Reading a nanobody interface with an acyl carrier protein

The target is the actinorhodin polyketide synthase acyl carrier protein from an unclassified Amycolatopsis. Proteins of this family carry the growing chain during polyketide synthesis.

Target sequence: MSHFGPVELQKIIDSCVGTDDNIRITEGNVDDKFADLGYDSLAVYEIATRVQDDLGIPVSDEQIDAMKTPRQLIEFVGESLAPAR

Starting nanobody (VHH): DVQLVESGGGLVQPGGSLRLSCAASGRTFSIAAMGWFRQAPGKEREFVVAITDVGIILDAVSLEGRFTISRDNAKNTVYLQINSLRPEDTAVYYCASRLRGNGRPWNSESAYLYWGQGTLVTVSS

Folding the sequences together gives this model.
């Protein structure tokens, strides 16, 4: 069964953002805004692009703009990995 | 180019276990995910499970947790542990790799460009 949570999101972040200055994503901060965790809009765009490329999930610019917190991204990915049928 | 070498197939009894391996070589930086498809006699090839280069697991819902994938990043090798084997698991298992920048769905055969030769798993009394 596919799963995507804070640990998996952090693996994506480590692969494309690559900075020690950002706050790690944990169960305790998934509802905080990306910006408050040190991720600017460019970083969020890079994370979303890596999700699209690695997981084969289309992500539109509108969807990227709407995802302000790690939880929103986690839930989006989880829904996209669920079987449609 | 990427080369995939599979191993570990064979004949097992129902309830048994088997571990498949798939080693990638060549332009391995281009690989976004590696995984397994299987083709049972008389059926279409189907997605089983894959793992991304950062360890995210993509699996088919029908596997009931009997299939466990893992990755050795240093060796560009993925392993598929198959437990509680059933006759319906009898198939040729193919290792496949998905390249970066591919926009096709994670479970689509067409998203995987490089393929191994296949290794036969037979589950029989």
């Amino acid at each position: 069964m596919s799963h995507f949570g804070p640990v998996e999101l952090q693996k994506i972040i480590d692969s494309c953002v690559g900075t020690d200055d950002n706050i790690r994503i944990t169960e305790g901060n998934v509802d905080d805004k990306f910006a408050d965790l040190g991720y600017d809009s460019l970083a969020v765009y890079e994370i979303a692009t890596r999700v699209q490329d690695d997981l084969g999930i289309p992500v539109s610019d509108e969807q990227i703009d709407a995802m302000k917190t790690p939880r929103q991204l986690i839930e989006f990915v989880g829904e996209s990995l669920a079987p449609a049928r | 180019d990427v080369q995939l070498v599979e191993s570990g197939g064979g004949l097992v009894q129902p309830g048994g276990s088997l571990r498949l391996s798939c080693a990638a070589s060549g332009r391995t930086f281009s690989i976004a995910a590696m995984g397994w498809f299987r083709q049972a006699p008389g059926k279409e090839r189907e997605f089983v499970v894959a793992i991304t280069d950062v360890g995210i697991i993509l699996d088919a819902v029908s596997l009931e947790g009997r299939f466990t994938i893992s990755r050795d990043n240093a060796k560009n090798t993925v392993y598929l542990q198959i437990n509680s084997l059933r006759p319906e698991d009898t198939a040729v298992y193919y290792c496949a790799s998905r390249l970066r920048g591919n926009g096709r769905p994670w479970n689509s055969e067409s998203a995987y460009l490089y393929w191994g030769q296949g290794t036969l798993v037979t589950v029989s009394s």

The site takes in the target's N-terminus and nearby helix (M1 to S15), a helix and loop from R50 to P58, and the C-terminal stretch from S80 to R85. Numbering is sequential along each chain, so it follows no antibody scheme.

All structures and binding effects here are computed predictions, and none should be taken as a laboratory result. Each variant is built from and compared with the reference, meaning the best design so far. Changes are always in the binder.

1. V54I with N107D leaves predicted binding about the same, so the starting design remains the reference. In CDR2, V54 rests against target K11, and the longer isoleucine also reaches target I12. CDR3 position 107 makes no steady contact in either form. Binder W106 loses touch with target L55, which may offset the gain.

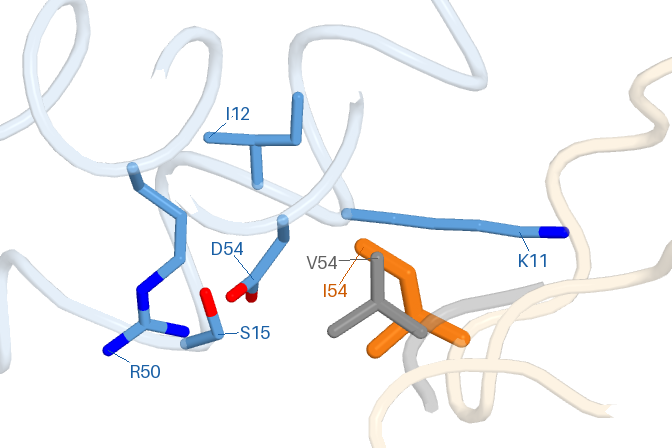
V54I near target K11, I12 and D54, with the old side chain gray, the new one orange and target residues blue. Dashes in these pictures mark polar contacts in a single prediction; the description keeps to bonds found in a majority of the models.

2. L58I with R98Q gives a much poorer predicted binder, with no reliable docking. In the reference, L58 of CDR2 lies against target L55 and L81, while R98 of CDR3 hydrogen-bonds to the backbone of target D53. Isoleucine branches closer to the main chain, and glutamine is shorter and uncharged, so either could weaken its contact.

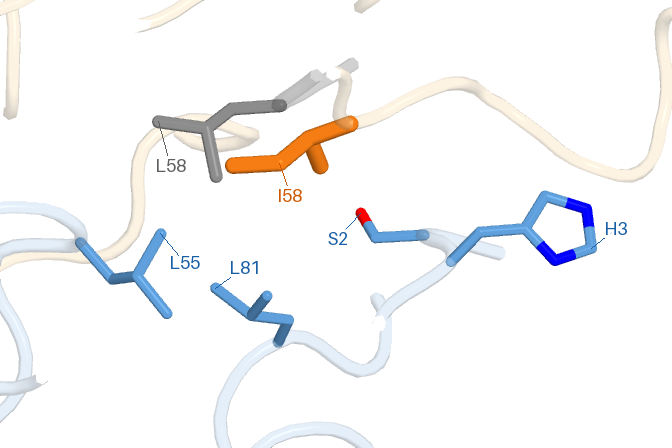
L58I with target S2, H3, L55 and L81.

3. The variant with T52I and R98S is a poorer predicted binder, and the model cannot place it confidently. T52 in CDR2 only grazes target D54 and L55. Isoleucine removes its hydroxyl beside an acidic residue, and serine is probably too short for the backbone bond that R98 makes.

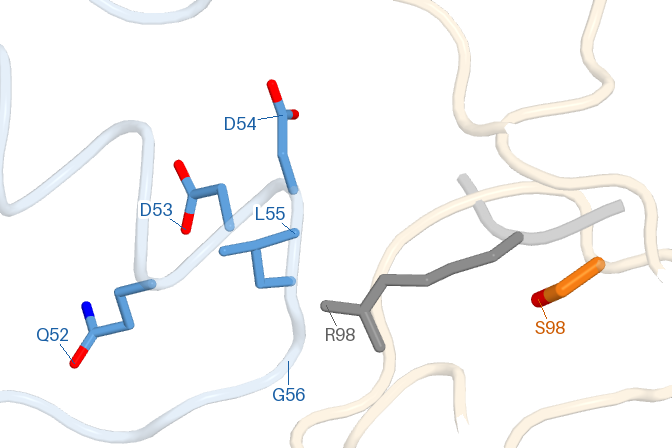
R98S beside the target stretch from Q52 to G56.

4. D59E plus R98E makes a much poorer predicted binder that lacks a dependable pose. D59 in CDR2 hydrogen-bonds to the backbone of target M1 and S2, and an extra methylene could upset that geometry. Glutamate at 98 reverses the charge near target D53 and D54, making repulsion plausible.

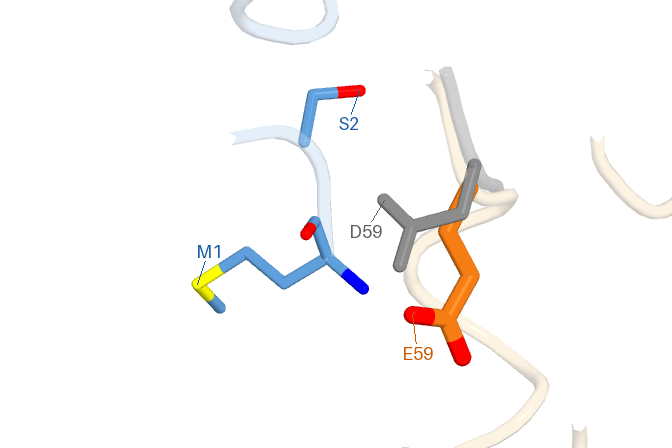
D59E near target M1 and S2, with the variant laid onto the earlier design's pose.

5. With I57W and R98P, the result is a much poorer predicted binder, again without a settled pose. Binder I57 only brushes target S2 and H3, and tryptophan adds considerable bulk there. Proline cannot donate arginine's hydrogen bond and may also distort the base of CDR3.

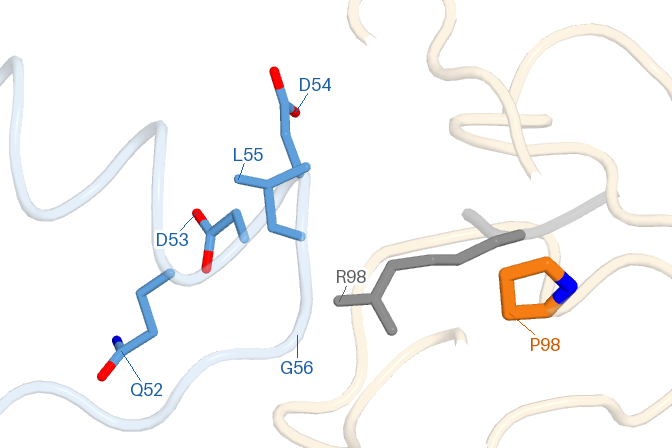
R98P with target Q52, D53, D54, L55 and G56.

6. V54N and I56V together yield a poorer predicted binder whose placement is uncertain. Binder V54 sits against target K11, and binder I56 against target E8, I12 and L55. Making one polar and shortening the other likely thins the nonpolar contact between CDR2 and these helices.

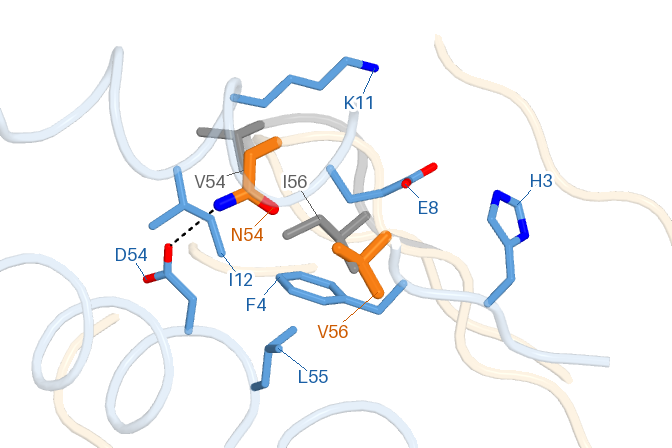
V54N and I56V among target E8, K11, I12 and L55.

7. R98G with R100S is a poorer predicted binder, and no convincing complex emerges. The variant gives up R98's backbone bond and R100's salt bridge to target D54. It also removes R100's charge from the vicinity of target R50, but any relief there seems too small to make up for losing two arginines at an acidic patch.

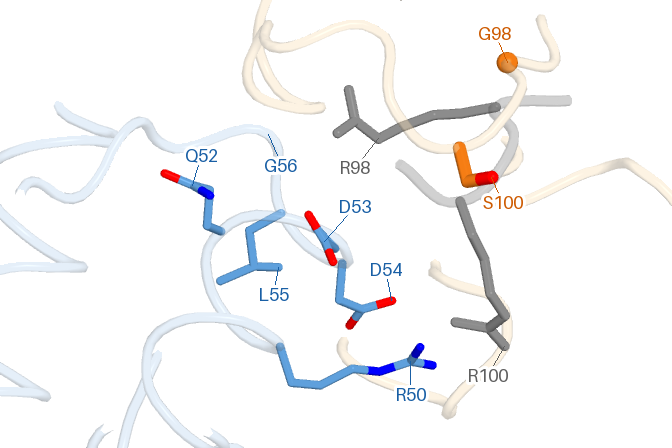
R98G and R100S near target R50, D53 and D54.

8. G101W with R104Y produces a much better predicted binder, which becomes the reference. In CDR3, glycine hardly meets target D53, whereas tryptophan spreads over target Q52, D53, G56, I57 and P58 and hydrogen-bonds to the G56 backbone. Position 104 just skims target G56 before and after, so the broad indole ring is the likelier cause, though the changes are not separated. Binder T52 also gains a hydrogen bond to target D54, while binder L58 and W106 leave target L55.

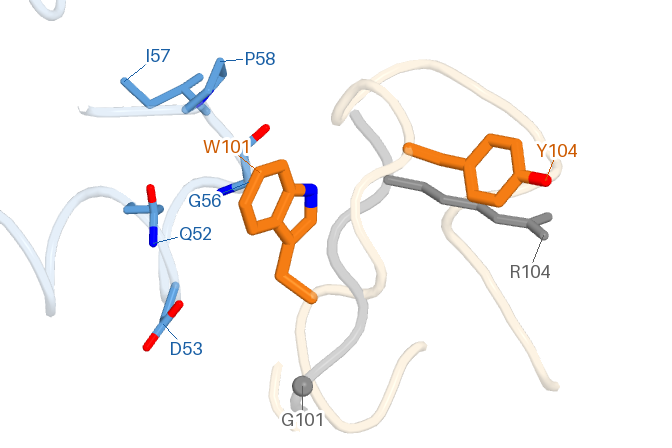
G101W and R104Y with target Q52, D53, G56, I57 and P58, with the old binder laid onto the new pose.

9. Pairing Y104D with W106P gives a poorer predicted binder. In CDR3, W106 covers target G56 and L81, but the small proline ring meets only L55. Aspartate at 104 stays at the fringe, like the tyrosine. Binder D59 also loses its side-chain bonds to target M1 and S2, suggesting that the disturbance spreads beyond CDR3.

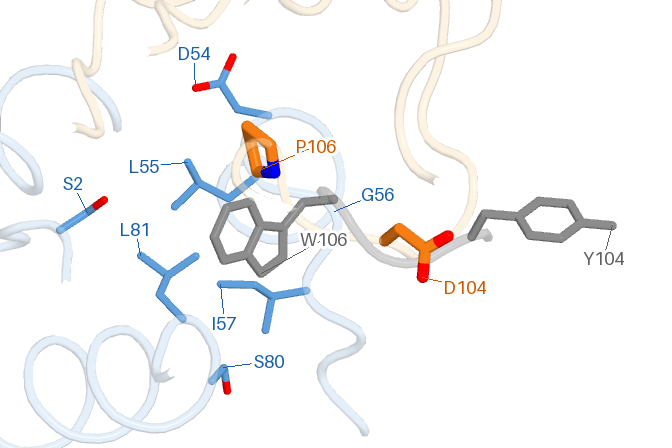
W106P and Y104D near target L55, G56 and L81.

10. A much poorer predicted binder results from L58Y and D59S, with no trustworthy pose. Tyrosine may be too large for the spot where binder L58 meets target L81. Serine has less reach than D59 and may miss the backbone of target M1 and S2.

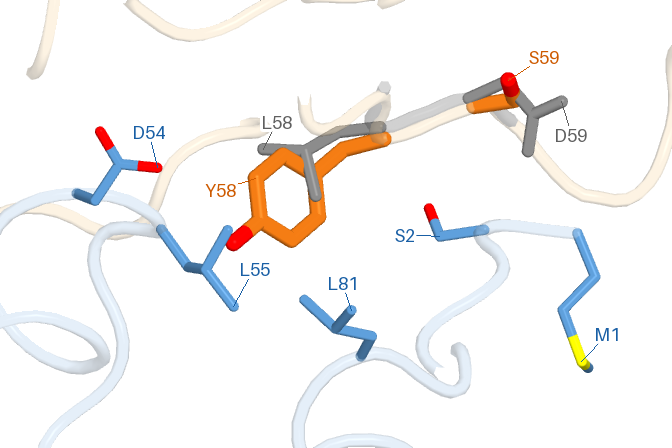
L58Y and D59S near target M1, S2 and L81, with the variant laid onto the earlier design's pose.

11. D53G with V54K is a much poorer predicted binder and finds no confident placement. Binder D53 lies close to the like charge of target D54, but it also forms a salt bridge with target R50, which glycine forfeits. Binder V54 now rests on target D54. A lysine could pair with that acid, yet it might be repelled by nearby target K11 and R50.

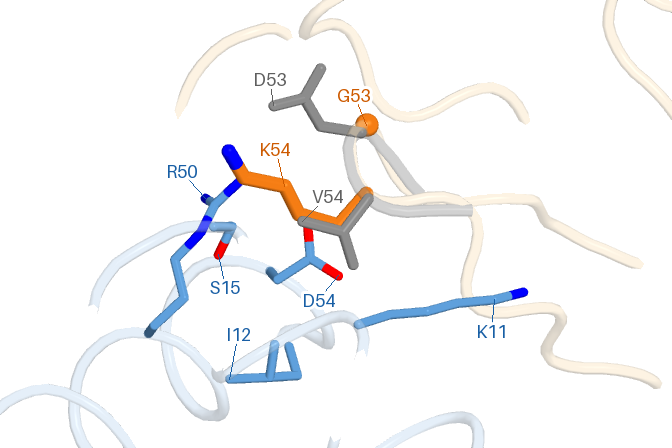
D53G and V54K near target K11, R50 and D54, with the variant laid onto the earlier design's pose.

12. P105I and N107D make a better predicted binder, and both are carried forward. These CDR3 positions go from no steady contact to slight ones, I105 with target G56 and S80, and D107 with target P83. That hardly explains the gain. The loop may settle differently without proline: binder W101 trades its bond to target G56 for a backbone bond to target D53, and binder R100 leans on that same aspartate. Binder L58 also regains target L55.

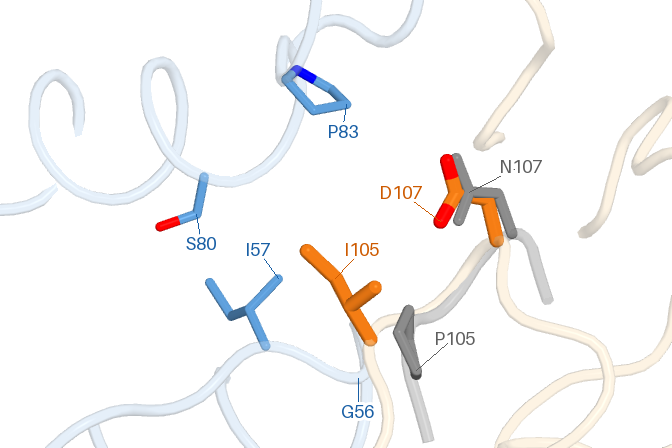
P105I and N107D with target G56, I57, S80 and P83.

13. Combining I57T and W101G gives a much poorer predicted binder. Binder position 57 is marginal either way, with threonine just reaching target S2. Glycine at 101 gives up the broad contact with target Q52, D53 and G56 to P58, keeping only a glancing touch on D53. Losing the ring probably accounts for most of the drop.

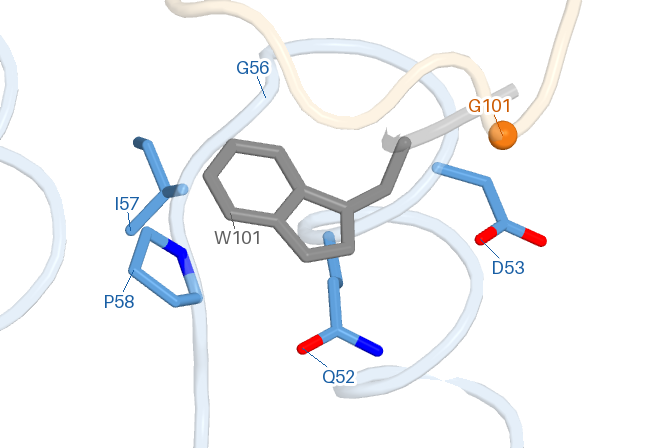
W101G with target Q52, D53, G56, I57 and P58.

14. I57V with D59R is about an equal predicted binder, and the reference stays. Valine, like isoleucine, scarcely touches target S2. Arginine loses aspartate's side-chain hydrogen bonds but still lies against target M1 and keeps the bond from its own backbone to target S2. Those side-chain bonds therefore look dispensable, at least in this setting.

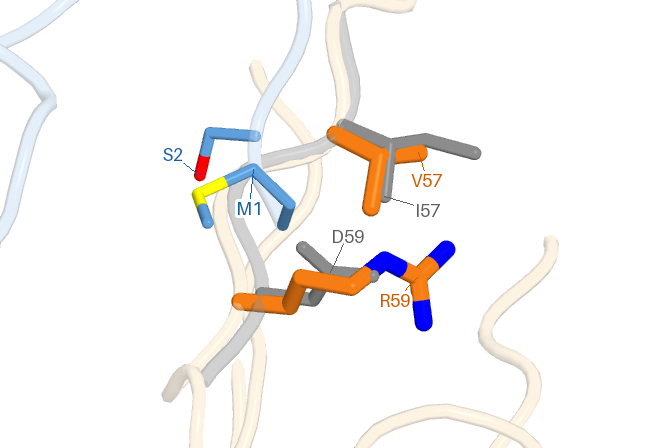
D59R and I57V beside target M1 and S2.

15. T52M with W106L turns out a much poorer predicted binder, without a reliable pose. Methionine cannot reproduce the hydrogen bond from binder T52 to target D54. Leucine remains hydrophobic but lacks the flat face that W106 lays over target G56 and L81. Either loss could be responsible.

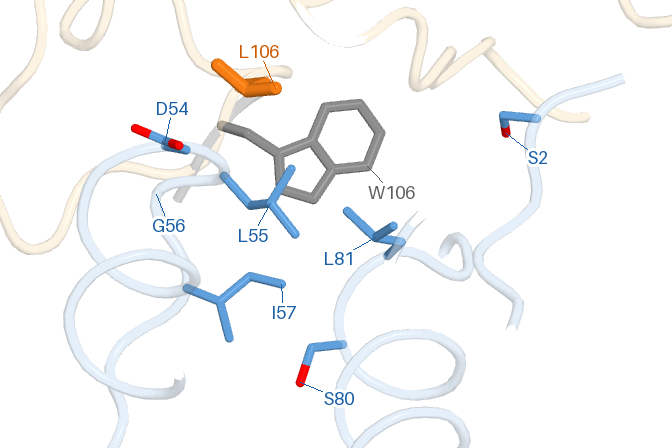
W106L near target L55, G56, I57 and L81.

16. W106F plus D107F is a better predicted binder and takes over as the reference. F106 keeps the main-chain hydrogen bond to target G56 and the contacts with G56 and L81, while adding target I57 and A84. Aspartate at 107 only grazes target P83, whereas F107 settles on P83 and A84. Framework residue V61 also meets target R85. The two rings appear to suit this largely nonpolar surface, though their shares of the gain are unknown.

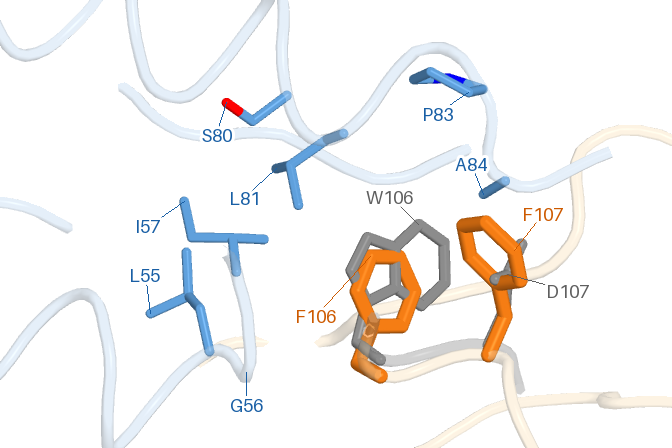
W106F and D107F with target G56, I57, L81, P83 and A84.

17. V54Y and I56L give a much poorer predicted binder. Tyrosine extends from target K11 to I12, S15, R50 and D54, hydrogen-bonding to the last. However, leucine keeps only target E8 and I12, losing the F4 and L55 contacts of I56. The pose shifts, binder T52 loses its bond to target D54, and binder L58 leaves target L81. Tyrosine's extra contacts may come at the cost of displacing CDR2.

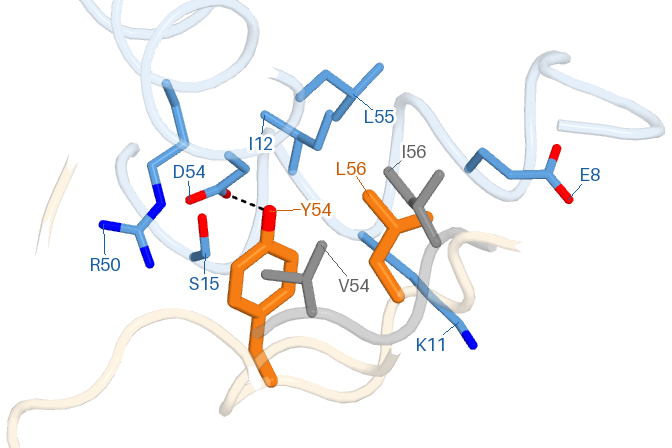
V54Y and I56L among target E8, K11, I12, R50, D54 and L55.

The best design overall is variant 16, which carries G101W, R104Y, P105I, W106F and N107F relative to the start. It is a much better predicted binder than the starting nanobody, and its interface is modelled with confidence.

Final sequence: DVQLVESGGGLVQPGGSLRLSCAASGRTFSIAAMGWFRQAPGKEREFVVAITDVGIILDAVSLEGRFTISRDNAKNTVYLQINSLRPEDTAVYYCASRLRWNGYIFFSESAYLYWGQGTLVTVSS

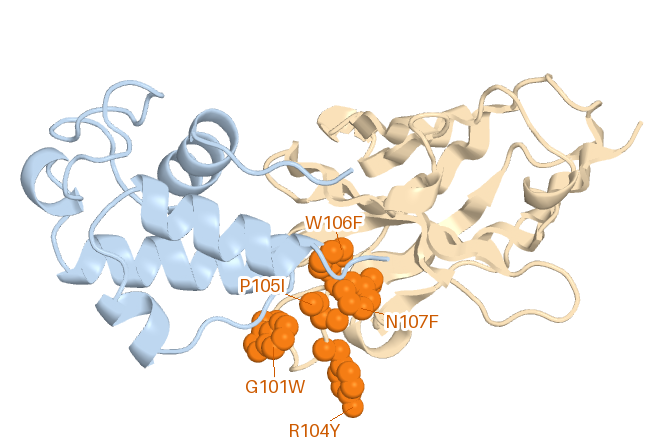
The final complex, with the target pale blue, the binder pale orange and side chains that differ from the start as orange spheres.

For this target, the predictions favor aromatic side chains in CDR3: tryptophan at binder 101 over target Q52, D53 and G56 to P58, and phenylalanines at 106 and 107 over target G56, I57, L81, P83 and A84. In CDR2 they favor compact aliphatic residues, with valine or isoleucine at 54 against target K11, I56 against target F4, E8, I12 and L55, and L58 against target L55 and L81.

The favored polar contacts are binder T52 to target D54, binder D53 to target R50, and binder R98 to the backbone of target D53 and D54. Every variant that replaces R98 is a poorer predicted binder, although each has a second change. Binder 57 tolerates valine and 59 tolerates arginine, at least together.

The predictions argue against removing the ring at binder 101, putting proline or leucine at 106, and introducing polar, charged or bulky aromatic residues at 54 or tyrosine at 58. Because all the changes come in pairs, these preferences for single positions remain inferences.